Designing a minibinder against CheD

The target is the probable chemoreceptor glutamine deamidase CheD from Rhodobacterales.

Target sequence: MINMPDTRPKTVYVRQGDLAVSGDTDVVIATTLGSCVSACLWDPDRGVGGLNHIILPANPSTDRTSAAHGVNAMELLINDLLKLGARKSSLRAKIFGGSQMLSHASGIGLKNAEFVRAFLAAEGIPVDSSDTGGRMAREIRFWPTSGKAQQRLTSNQIREEISVPKPKPPEDDIEFF

Starting binder sequence: VSKLIRIGPNHWYWVIGDEMFSADTAKDLVEFVREYIEEGDDGFTEEEKEEFEREVKENPELQ

Backbone model:
């Protein structure tokens, strides 16, 4: 077997703390989630979308720094979509992740998911579906031009991206639109 | 073990072995599981793969 045609979509993998947006019908955006949450947003009229991989160090309802990081992650995603031609009033959302991977439960995954849900509600962005919580890790694939999503859940062995955490944004340097 | 579970109008799970698969529609879900199996790194038994295809064949809605 020397060569096989590659007819599969181009996969863009999003690591912890990052995001990606695209309007290319050949692109699929993927991420792996444990207790972290992904907001998947798209504009069905413009055919553009993207996702983020949100990591919050502490409960955003009680920690101002974590709340600020969460707001920044969401606003960066929305801003990149607007730059790509999306209209905020046309955005729709799906939410994934927030599992409780350890038997010792702080509930941080569900709190992260509730933060994203509350943010989207406050912005008037409808959530078409969500699959959050539980005890299984998730691999998410998201088609940014259509909003199509797939997830594979496993009780073990999906490594969340284990990387040195990216430096957090400065606490008081949050851009709004 | 292979079992299709519908948890809402647009939410489907297919449980195979120790894994669960989800997609927006039953058709997308079947295609997703088939693609995963074709990649050859699934860890499923041949019985589980055969059971999956049998359930798809027996349920025309999954076409």
């Amino acid at each position: 077997m020397i060569n096989m045609p590659d007819t599969r979509p181009k996969t863009v993998y999003v690591r912890q703390g990052d995001l990606a947006v695209s309007g290319d019908t050949d692109v699929v955006i993927a991420t792996t989630l444990g207790s972290c949450v992904s907001a998947c947003l798209w504009d069905p009229d413009r055919g553009v979308g993207g996702l983020n991989h949100i990591i919050l160090p502490a409960n955003p309802s009680t920690d101002r720094t974590s709340a600020a990081h969460g707001v920044n992650a969401m606003e960066l995603l929305i801003n990149d979509l607007l730059k790509l031609g999306a209209r905020k009033s046309s955005l729709r959302a799906k939410i994934f992740g927030g599992s409780q991977m350890l038997s010792h439960a702080s509930g941080i995954g569900l709190k992260n998911a509730e933060f994203v849900r509350a943010f989207l509600a406050a912005e008037g962005i409808p959530v078409d579906s969500s699959d959050t919580g539980g005890r299984m890790a998730r691999e998410i694939r998201f088609w940014p031009t259509s909003g199509k999503a797939q997830q594979r859940l496993t009780s073990n062995q999906i490594r969340e991206e284990i990387s040195v955490p990216k430096p957090k944004p400065p606490e008081d340097d949050i851009e709004f639109f | 073990v292979s079992k299709l579970i519908r948890i809402g109008p647009n939410h489907w799970y297919w449980v195979i072995g120790d894994e669960m698969f989800s997609a927006d529609t039953a058709k997308d879900l079947v295609e997703f599981v088939r693609e995963y199996i074709e990649e050859g790194d699934d860890g499923f038994t041949e019985e589980e793969k055969e059971e999956f295809e049998r359930e798809v064949k027996e349920n025309p809605e999954l076409q």

Every structure and outcome here is a computed prediction, with no affinity measurement behind it.

The first design makes the substitution E19->S in the binder's third strand, and it is superior to the starting sequence by the score. The glutamate rested against target R152 and formed a salt bridge with it. Serine still lies against that arginine and hydrogen bonds to it instead. A small polar group seems to be enough here, though the contacts don't show why it beats a charge pair. This design becomes the template, the sequence on which further changes are made.

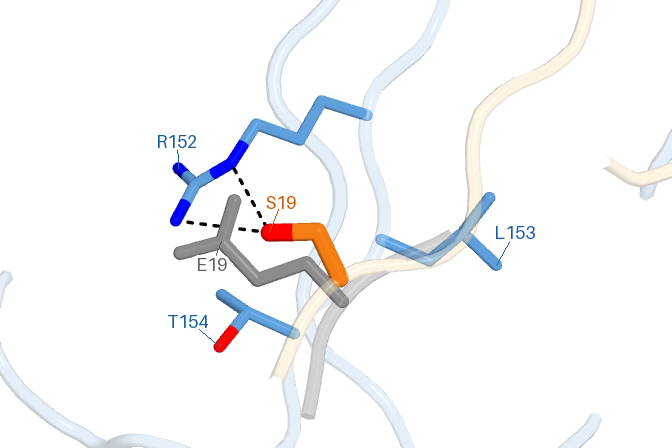
E19->S beside target R152, L153 and T154, with the old side chain in gray, the new one in orange and target residues in blue. Here and below, any dashes link polar atoms that lie close in one sampled model; some don't hold up in repeat predictions, and the text doesn't count them.

Combining D18->E, M20->L, F32->H and Y36->D gives a far inferior design, with no reliable placement on the target. In the template, binder D18 pairs with target R152, M20 lies against target M136 and L153, and the first helix sets F32 on target Q150 and Q151 and Y36 on R152. Making both helix aromatics more polar could weaken that face, but any of the four changes may contribute.

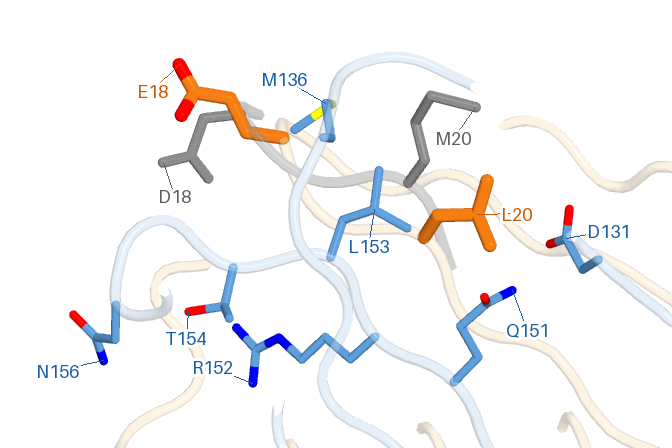
M20->L and D18->E near target M136, R152 and L153.

With D18->K, M20->A and D41->L, the design is superior by the score. Loop residue 18 gives up its salt bridge to target R152 and only grazes L153 and T154. Alanine at 20 loses methionine's side-chain packing but keeps the backbone hydrogen bond to target L153, while position 41 has no lasting contact before or after.

The binder also shifts. Its D42 now pairs with target R152, D28 meets target K148 and F32 reaches target R141, although H11 loses a hydrogen bond to target D131. The new seating may explain the gain, which can't be assigned to one substitution. All three join the template.

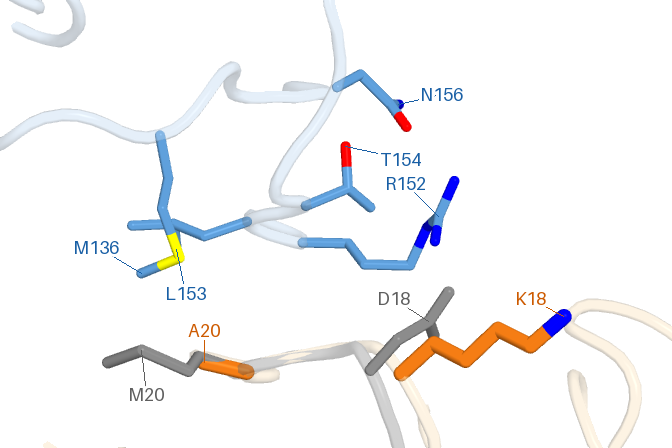
M20->A and D18->K with target M136, R152, L153 and T154.

S2->V, near the binder's N terminus, is far inferior to the template. Neither residue holds a contact with the target, and elsewhere binder Y13 gains packing on target L153 and D28 a hydrogen bond to target Q150. The contacts don't account for the drop.

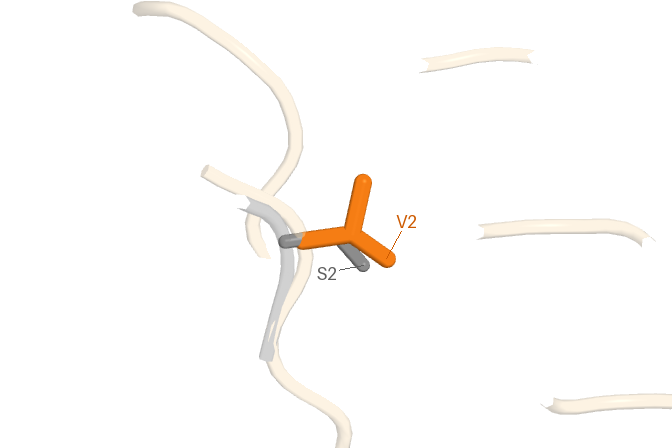
S2->V, with no target residue near enough to draw.

Next come S2->T, H11->Q, Y13->F and L41->E, together far inferior by the score. In the second strand, residue 11 trades packing on target D131 for a hydrogen bond to the S130 backbone. Phenylalanine at 13 lacks the hydroxyl that bonded to D131 and rests on target L153 instead. Positions 2 and 41 remain out of contact. The binder moves, losing S19's packing and D42's salt bridge at target R152, so the cost may be spread over several sites.

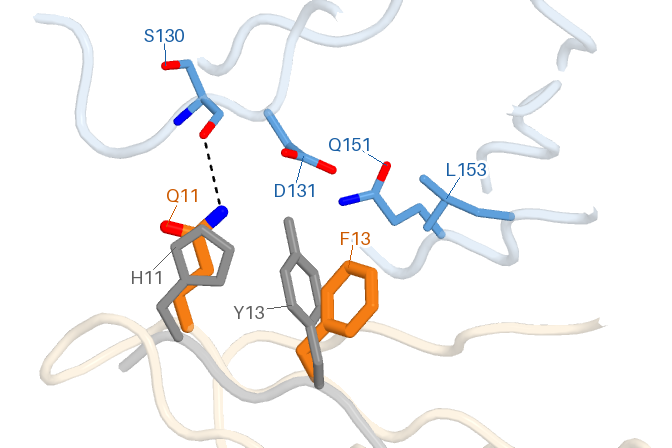
Y13->F and H11->Q near target S130, D131, Q151 and L153.

The set Y13->R, S19->Y, A20->Y and Y36->D is also far inferior, and the model cannot dock it with confidence. It removes the tyrosines that bond to target D131 and R152, and puts two large rings where small residues sit beside target R152 and L153. Crowding along the strand and lost aromatic packing are both plausible causes.

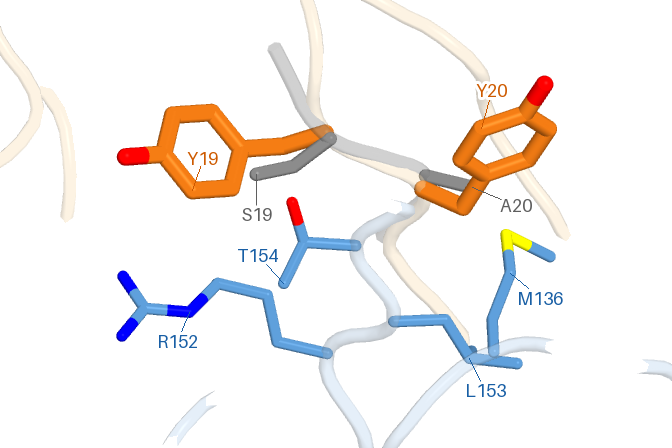
A20->Y and S19->Y beside target M136, R152 and L153.

A design carrying S19->G, A20->M and L41->D comes out far inferior. Methionine recovers its packing on target M136 and L153, but glycine has no side chain to bond with target R152 and merely brushes L153. Residue 41 still makes no steady contact. As the binder shifts, F32 leaves target R141 and D42 loses R152. The restored hydrophobic contact apparently cannot make up for a looser hold on the two arginines.

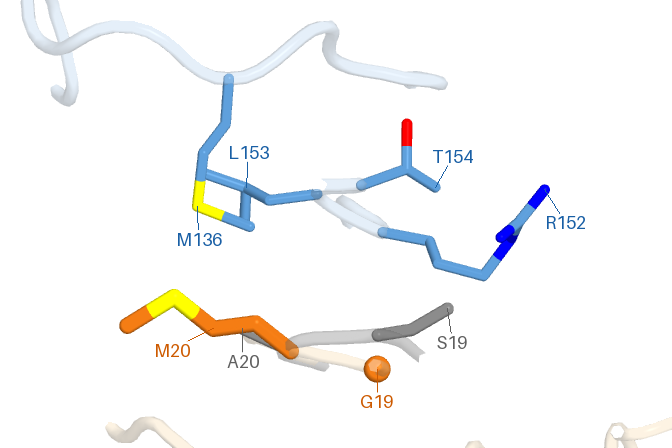
A20->M and S19->G with target M136, R152 and L153.

D24->S, D28->Y, E35->K and Y36->E together are far inferior by the score and yield no trustworthy complex. The template has three acids facing basic target residues: loop residue D24 pairs with K94, and helix residues D28 and E35 pair with K148 and R141. This design removes all three, along with the ring on target R152, which probably spoils the match to a positively charged surface.

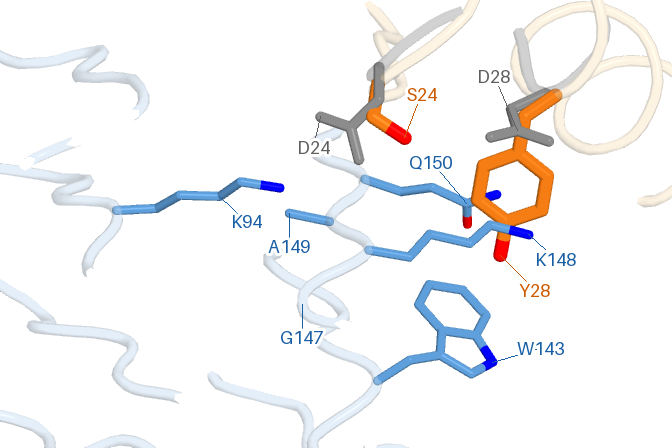
D24->S and D28->Y laid onto the template's pose, near target K94, K148 and A149.

The result for F21->L, D24->S, D28->I and Y36->Q is again far inferior, with the binder's position left uncertain. Binder E35 survives this time, but the acids facing target K94 and K148 are gone. So are the rings of F21 and Y36, which both lie against target R152. Flat aromatic faces suit arginine's flat, charged end, and leucine and glutamine may be poor stand-ins.

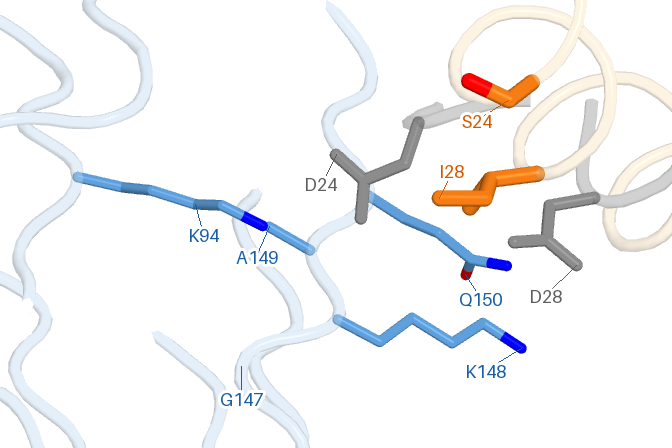
D28->I and D24->S overlaid on the template's pose, beside target K94, K148 and A149.

A23->Y, D24->E, D28->Q and E35->D make a far inferior design that finds no dependable pose. Positions 24 and 35 stay acidic, but their lengths change, which could misalign the salt bridges to target K94 and R141. Glutamine also removes the charge facing target K148, and tyrosine adds bulk where alanine only skimmed target A149 and Q150. These effects can't be separated.

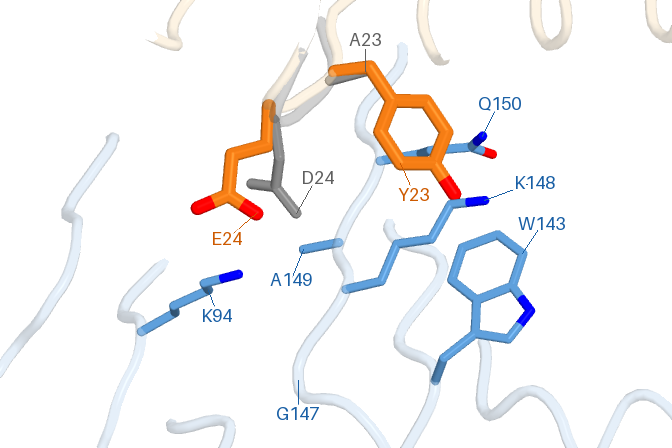
D24->E and A23->Y placed on the template's pose, with target K94, K148, A149 and Q150.

On its own, H11->Q is about level with the template. Histidine's packing on target D131 gives way to a hydrogen bond from glutamine to the target S130 backbone, and binder Y36 loses its hydrogen bond to target R152. The exchange looks even, suggesting that H11->Q was not by itself the problem in the earlier combination. The template keeps histidine.

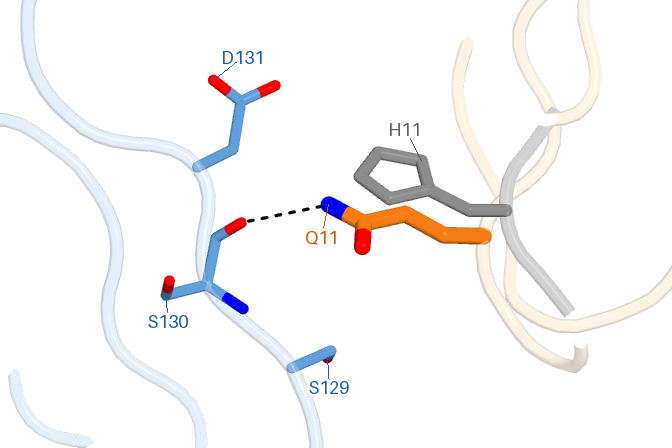
H11->Q next to target S129, S130 and D131.

V1->M, G8->S and F21->Y likewise leave the score essentially unchanged. Positions 1 and 8 have no steady target contact, and tyrosine at 21 lies on target R152 as phenylalanine did. Binder H11 and S22 gain hydrogen bonds to target D131 and Q151, and Y13 reaches target L153, while Y36 loses its bond to R152. Either ring appears acceptable at 21, and the template stays as it is.

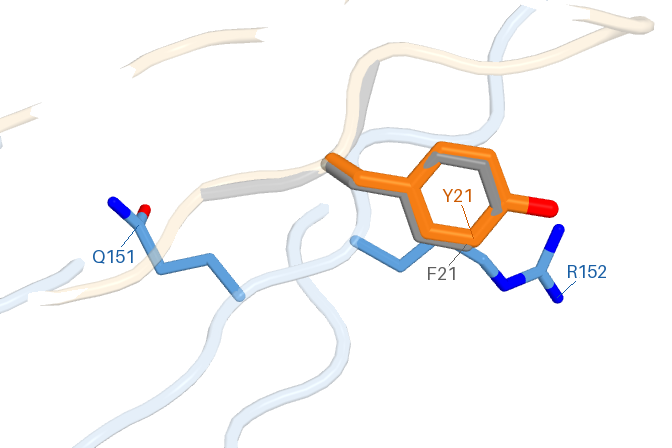
F21->Y near target Q151 and R152, with the old binder laid onto the new pose.

With S22->H, F32->Q and Y36->R, the design is far inferior and has no convincing docked arrangement. Binder S22 sits against target Q151, joined to it backbone to backbone, so histidine may be too bulky there. The helix also loses the ring covering target R141, Q150 and Q151, and an arginine at 36 would be expected to repel target R152.

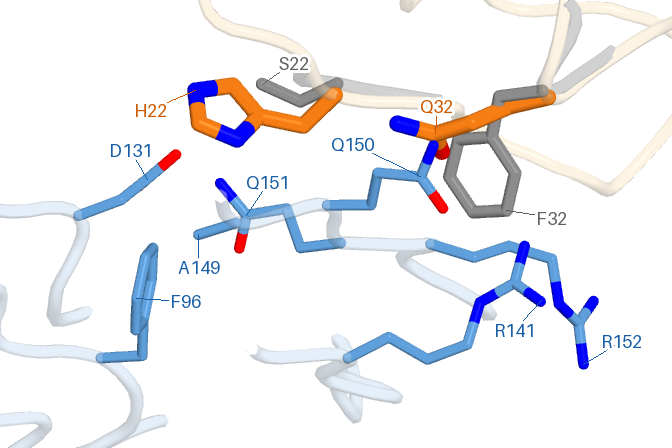
S22->H and F32->Q on the template's pose, among target R141, Q150, Q151 and R152.

The combination Y13->F, Y36->F, D42->G and K49->I is inferior by the score. Both rings still touch the target, F13 now on L153 and F36 on R152, but their hydrogen bonds to D131 and R152 are gone. Glycine removes the loop's salt bridge to R152, and position 49 in the second helix makes no contact either way. Since the Y36 hydrogen bond has vanished before at no net cost, the losses at 13 and 42 are likelier suspects.

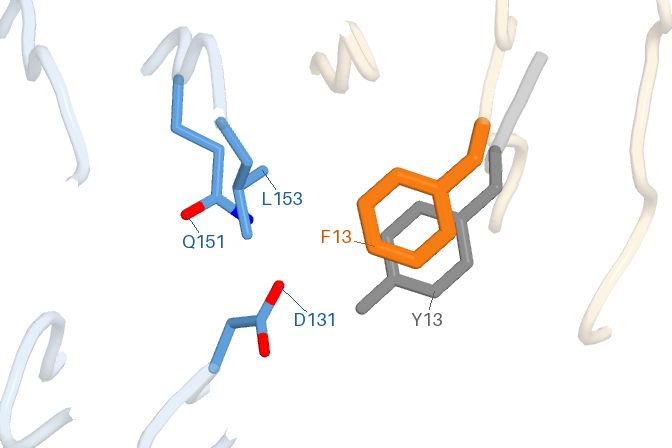
Y13->F with target D131, Q151 and L153.

F21->K, D24->S, D28->S and E35->L prove far inferior, and no placement of the binder is credible. All three salt bridges to target K94, K148 and R141 lose their acid, and a lysine replaces the ring beside target R152. Each change makes the binder more positive, a likely mismatch for this basic patch.

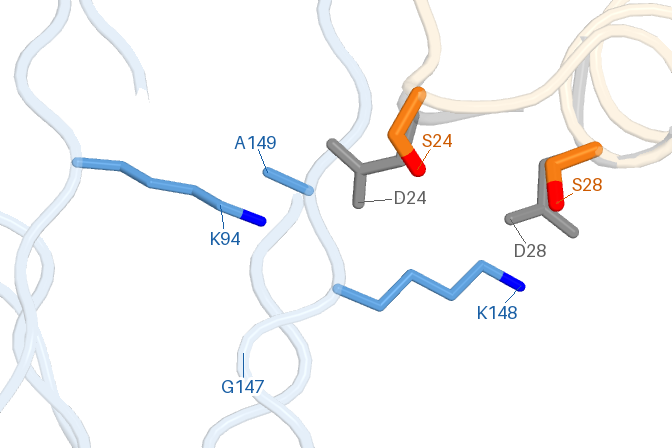
D24->S and D28->S superposed on the template's pose, near target K94, K148 and A149.

The single substitution E35->K is far inferior to the template. Glutamate formed a salt bridge with target R141, whereas lysine makes no stable contact. Neighboring binder F32 also loses its packing on R141, and a new contact between Y13 and target L153 does not compensate. Here the cost belongs to one position, and it probably reflects an attraction replaced by a repulsion.

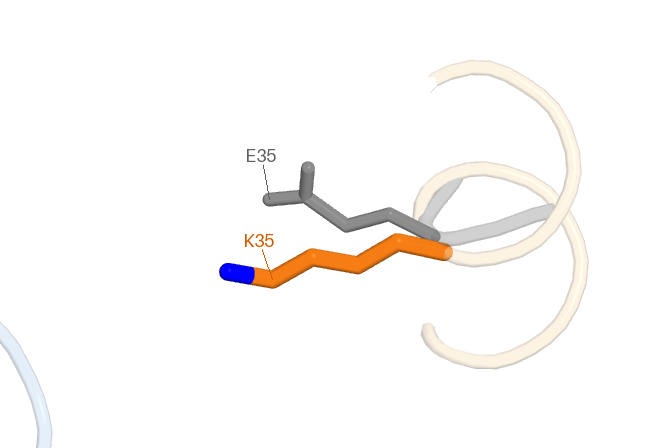
E35->K with the old binder laid onto the new pose and no target residue close enough to show.

D28->N is neither superior nor inferior to any clear degree. Asparagine gives up the salt bridge to target K148 but stays packed against it, and hydrogen bonds to target Q150 and the A149 backbone. Binder D24 gains contacts with K148 and A149, while F32 slips off target R141. Hydrogen bonds can apparently replace the charge at 28, so losing that charge is unlikely to explain the earlier large drops alone. Aspartate stays in the template.

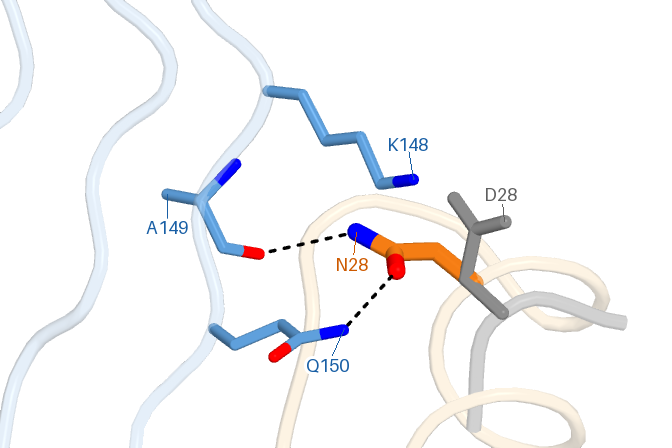
D28->N beside target K148, A149 and Q150.

Changing F21->R, S22->G and F32->N produces a far inferior design whose pose is unresolved. Arginine brings a like charge up to target R152, glycine may loosen the strand where it pairs with target Q151, and asparagine cannot cover target R141, Q150 and Q151 as broadly as phenylalanine. Any or all could be responsible.

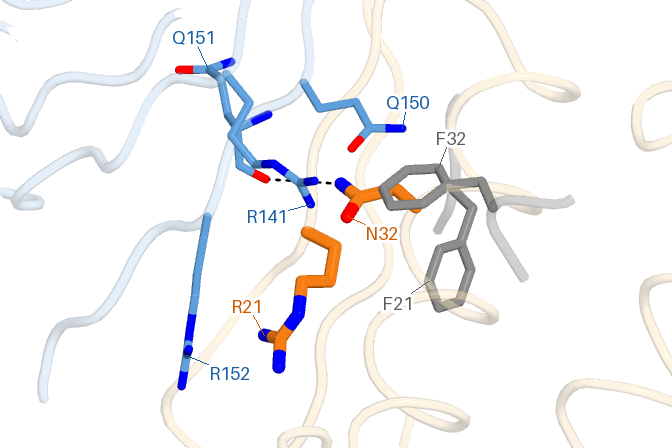
F32->N and F21->R near target R141, Q150, Q151 and R152.

A design with G8->S, H11->Q, F21->Y and E55->Q is superior by the score. Glutamine at 11 again leaves target D131 to bond with the S130 backbone, and tyrosine at 21 keeps the packing on target R152. Positions 8 and 55 have no persistent contact. The binder shifts, with Y13 adding a hydrogen bond to target Q151 and Y36 losing its bond to R152. The first three substitutions appeared in neutral designs and E55->Q is never tested alone, so the gain belongs to the set, which is carried forward.

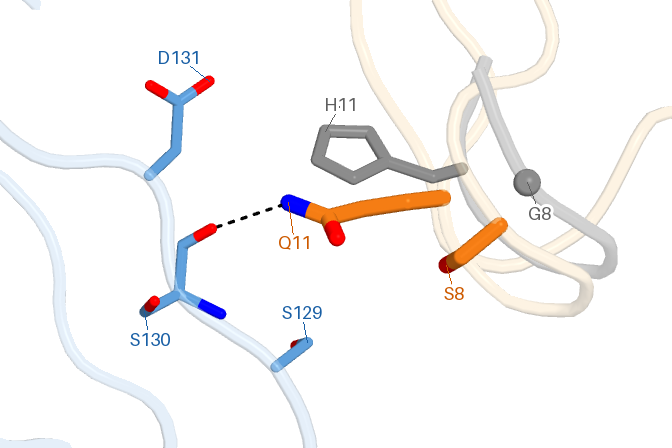
H11->Q and G8->S, with target S129, S130 and D131.

That design is the best overall. It is far superior to the start by the score and has a confidently predicted interface, carrying G8->S, H11->Q, D18->K, E19->S, M20->A, F21->Y, D41->L and E55->Q.

Final binder sequence: VSKLIRISPNQWYWVIGKSAYSADTAKDLVEFVREYIEEGLDGFTEEEKEEFERQVKENPELQ

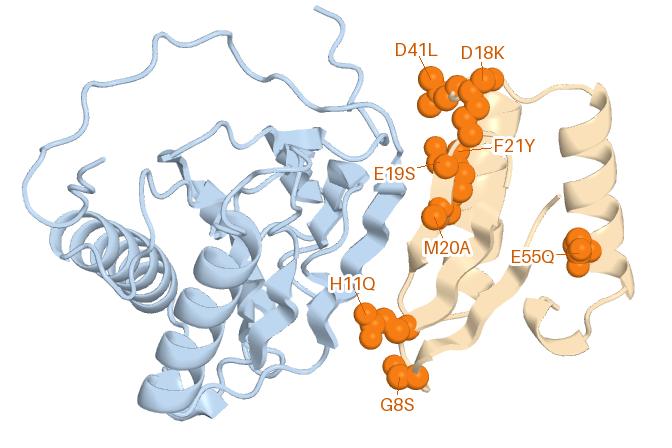
The final complex, with the target in pale blue, the binder in pale orange and side chains that differ from the start as orange spheres.

The predictions favor a binder that lays a strand along target Q151 to L153, held by backbone hydrogen bonds from positions 20 and 22, with small side chains at 19, 20 and 22. Target R152 is the hub, met by serine at 19, aromatic rings at 21 and 36, and aspartate at 42. Phenylalanine at 32 covers target R141, Q150 and Q151. Tyrosine at 13 bonds to target D131 and Q151, and position 11 accepts histidine or glutamine.

Around this core, the modelled interface favors glutamate at 35 for target R141, aspartate at 24 for target K94, and aspartate or asparagine at 28 beside target K148. The clearest things to avoid are lysine at 35 and, for reasons the contacts don't reveal, valine at 2. Removing several acids at once, replacing the rings at 21, 32 and 36 with polar or aliphatic residues, and crowding the paired strand also look unfavorable, though that evidence comes from combined substitutions.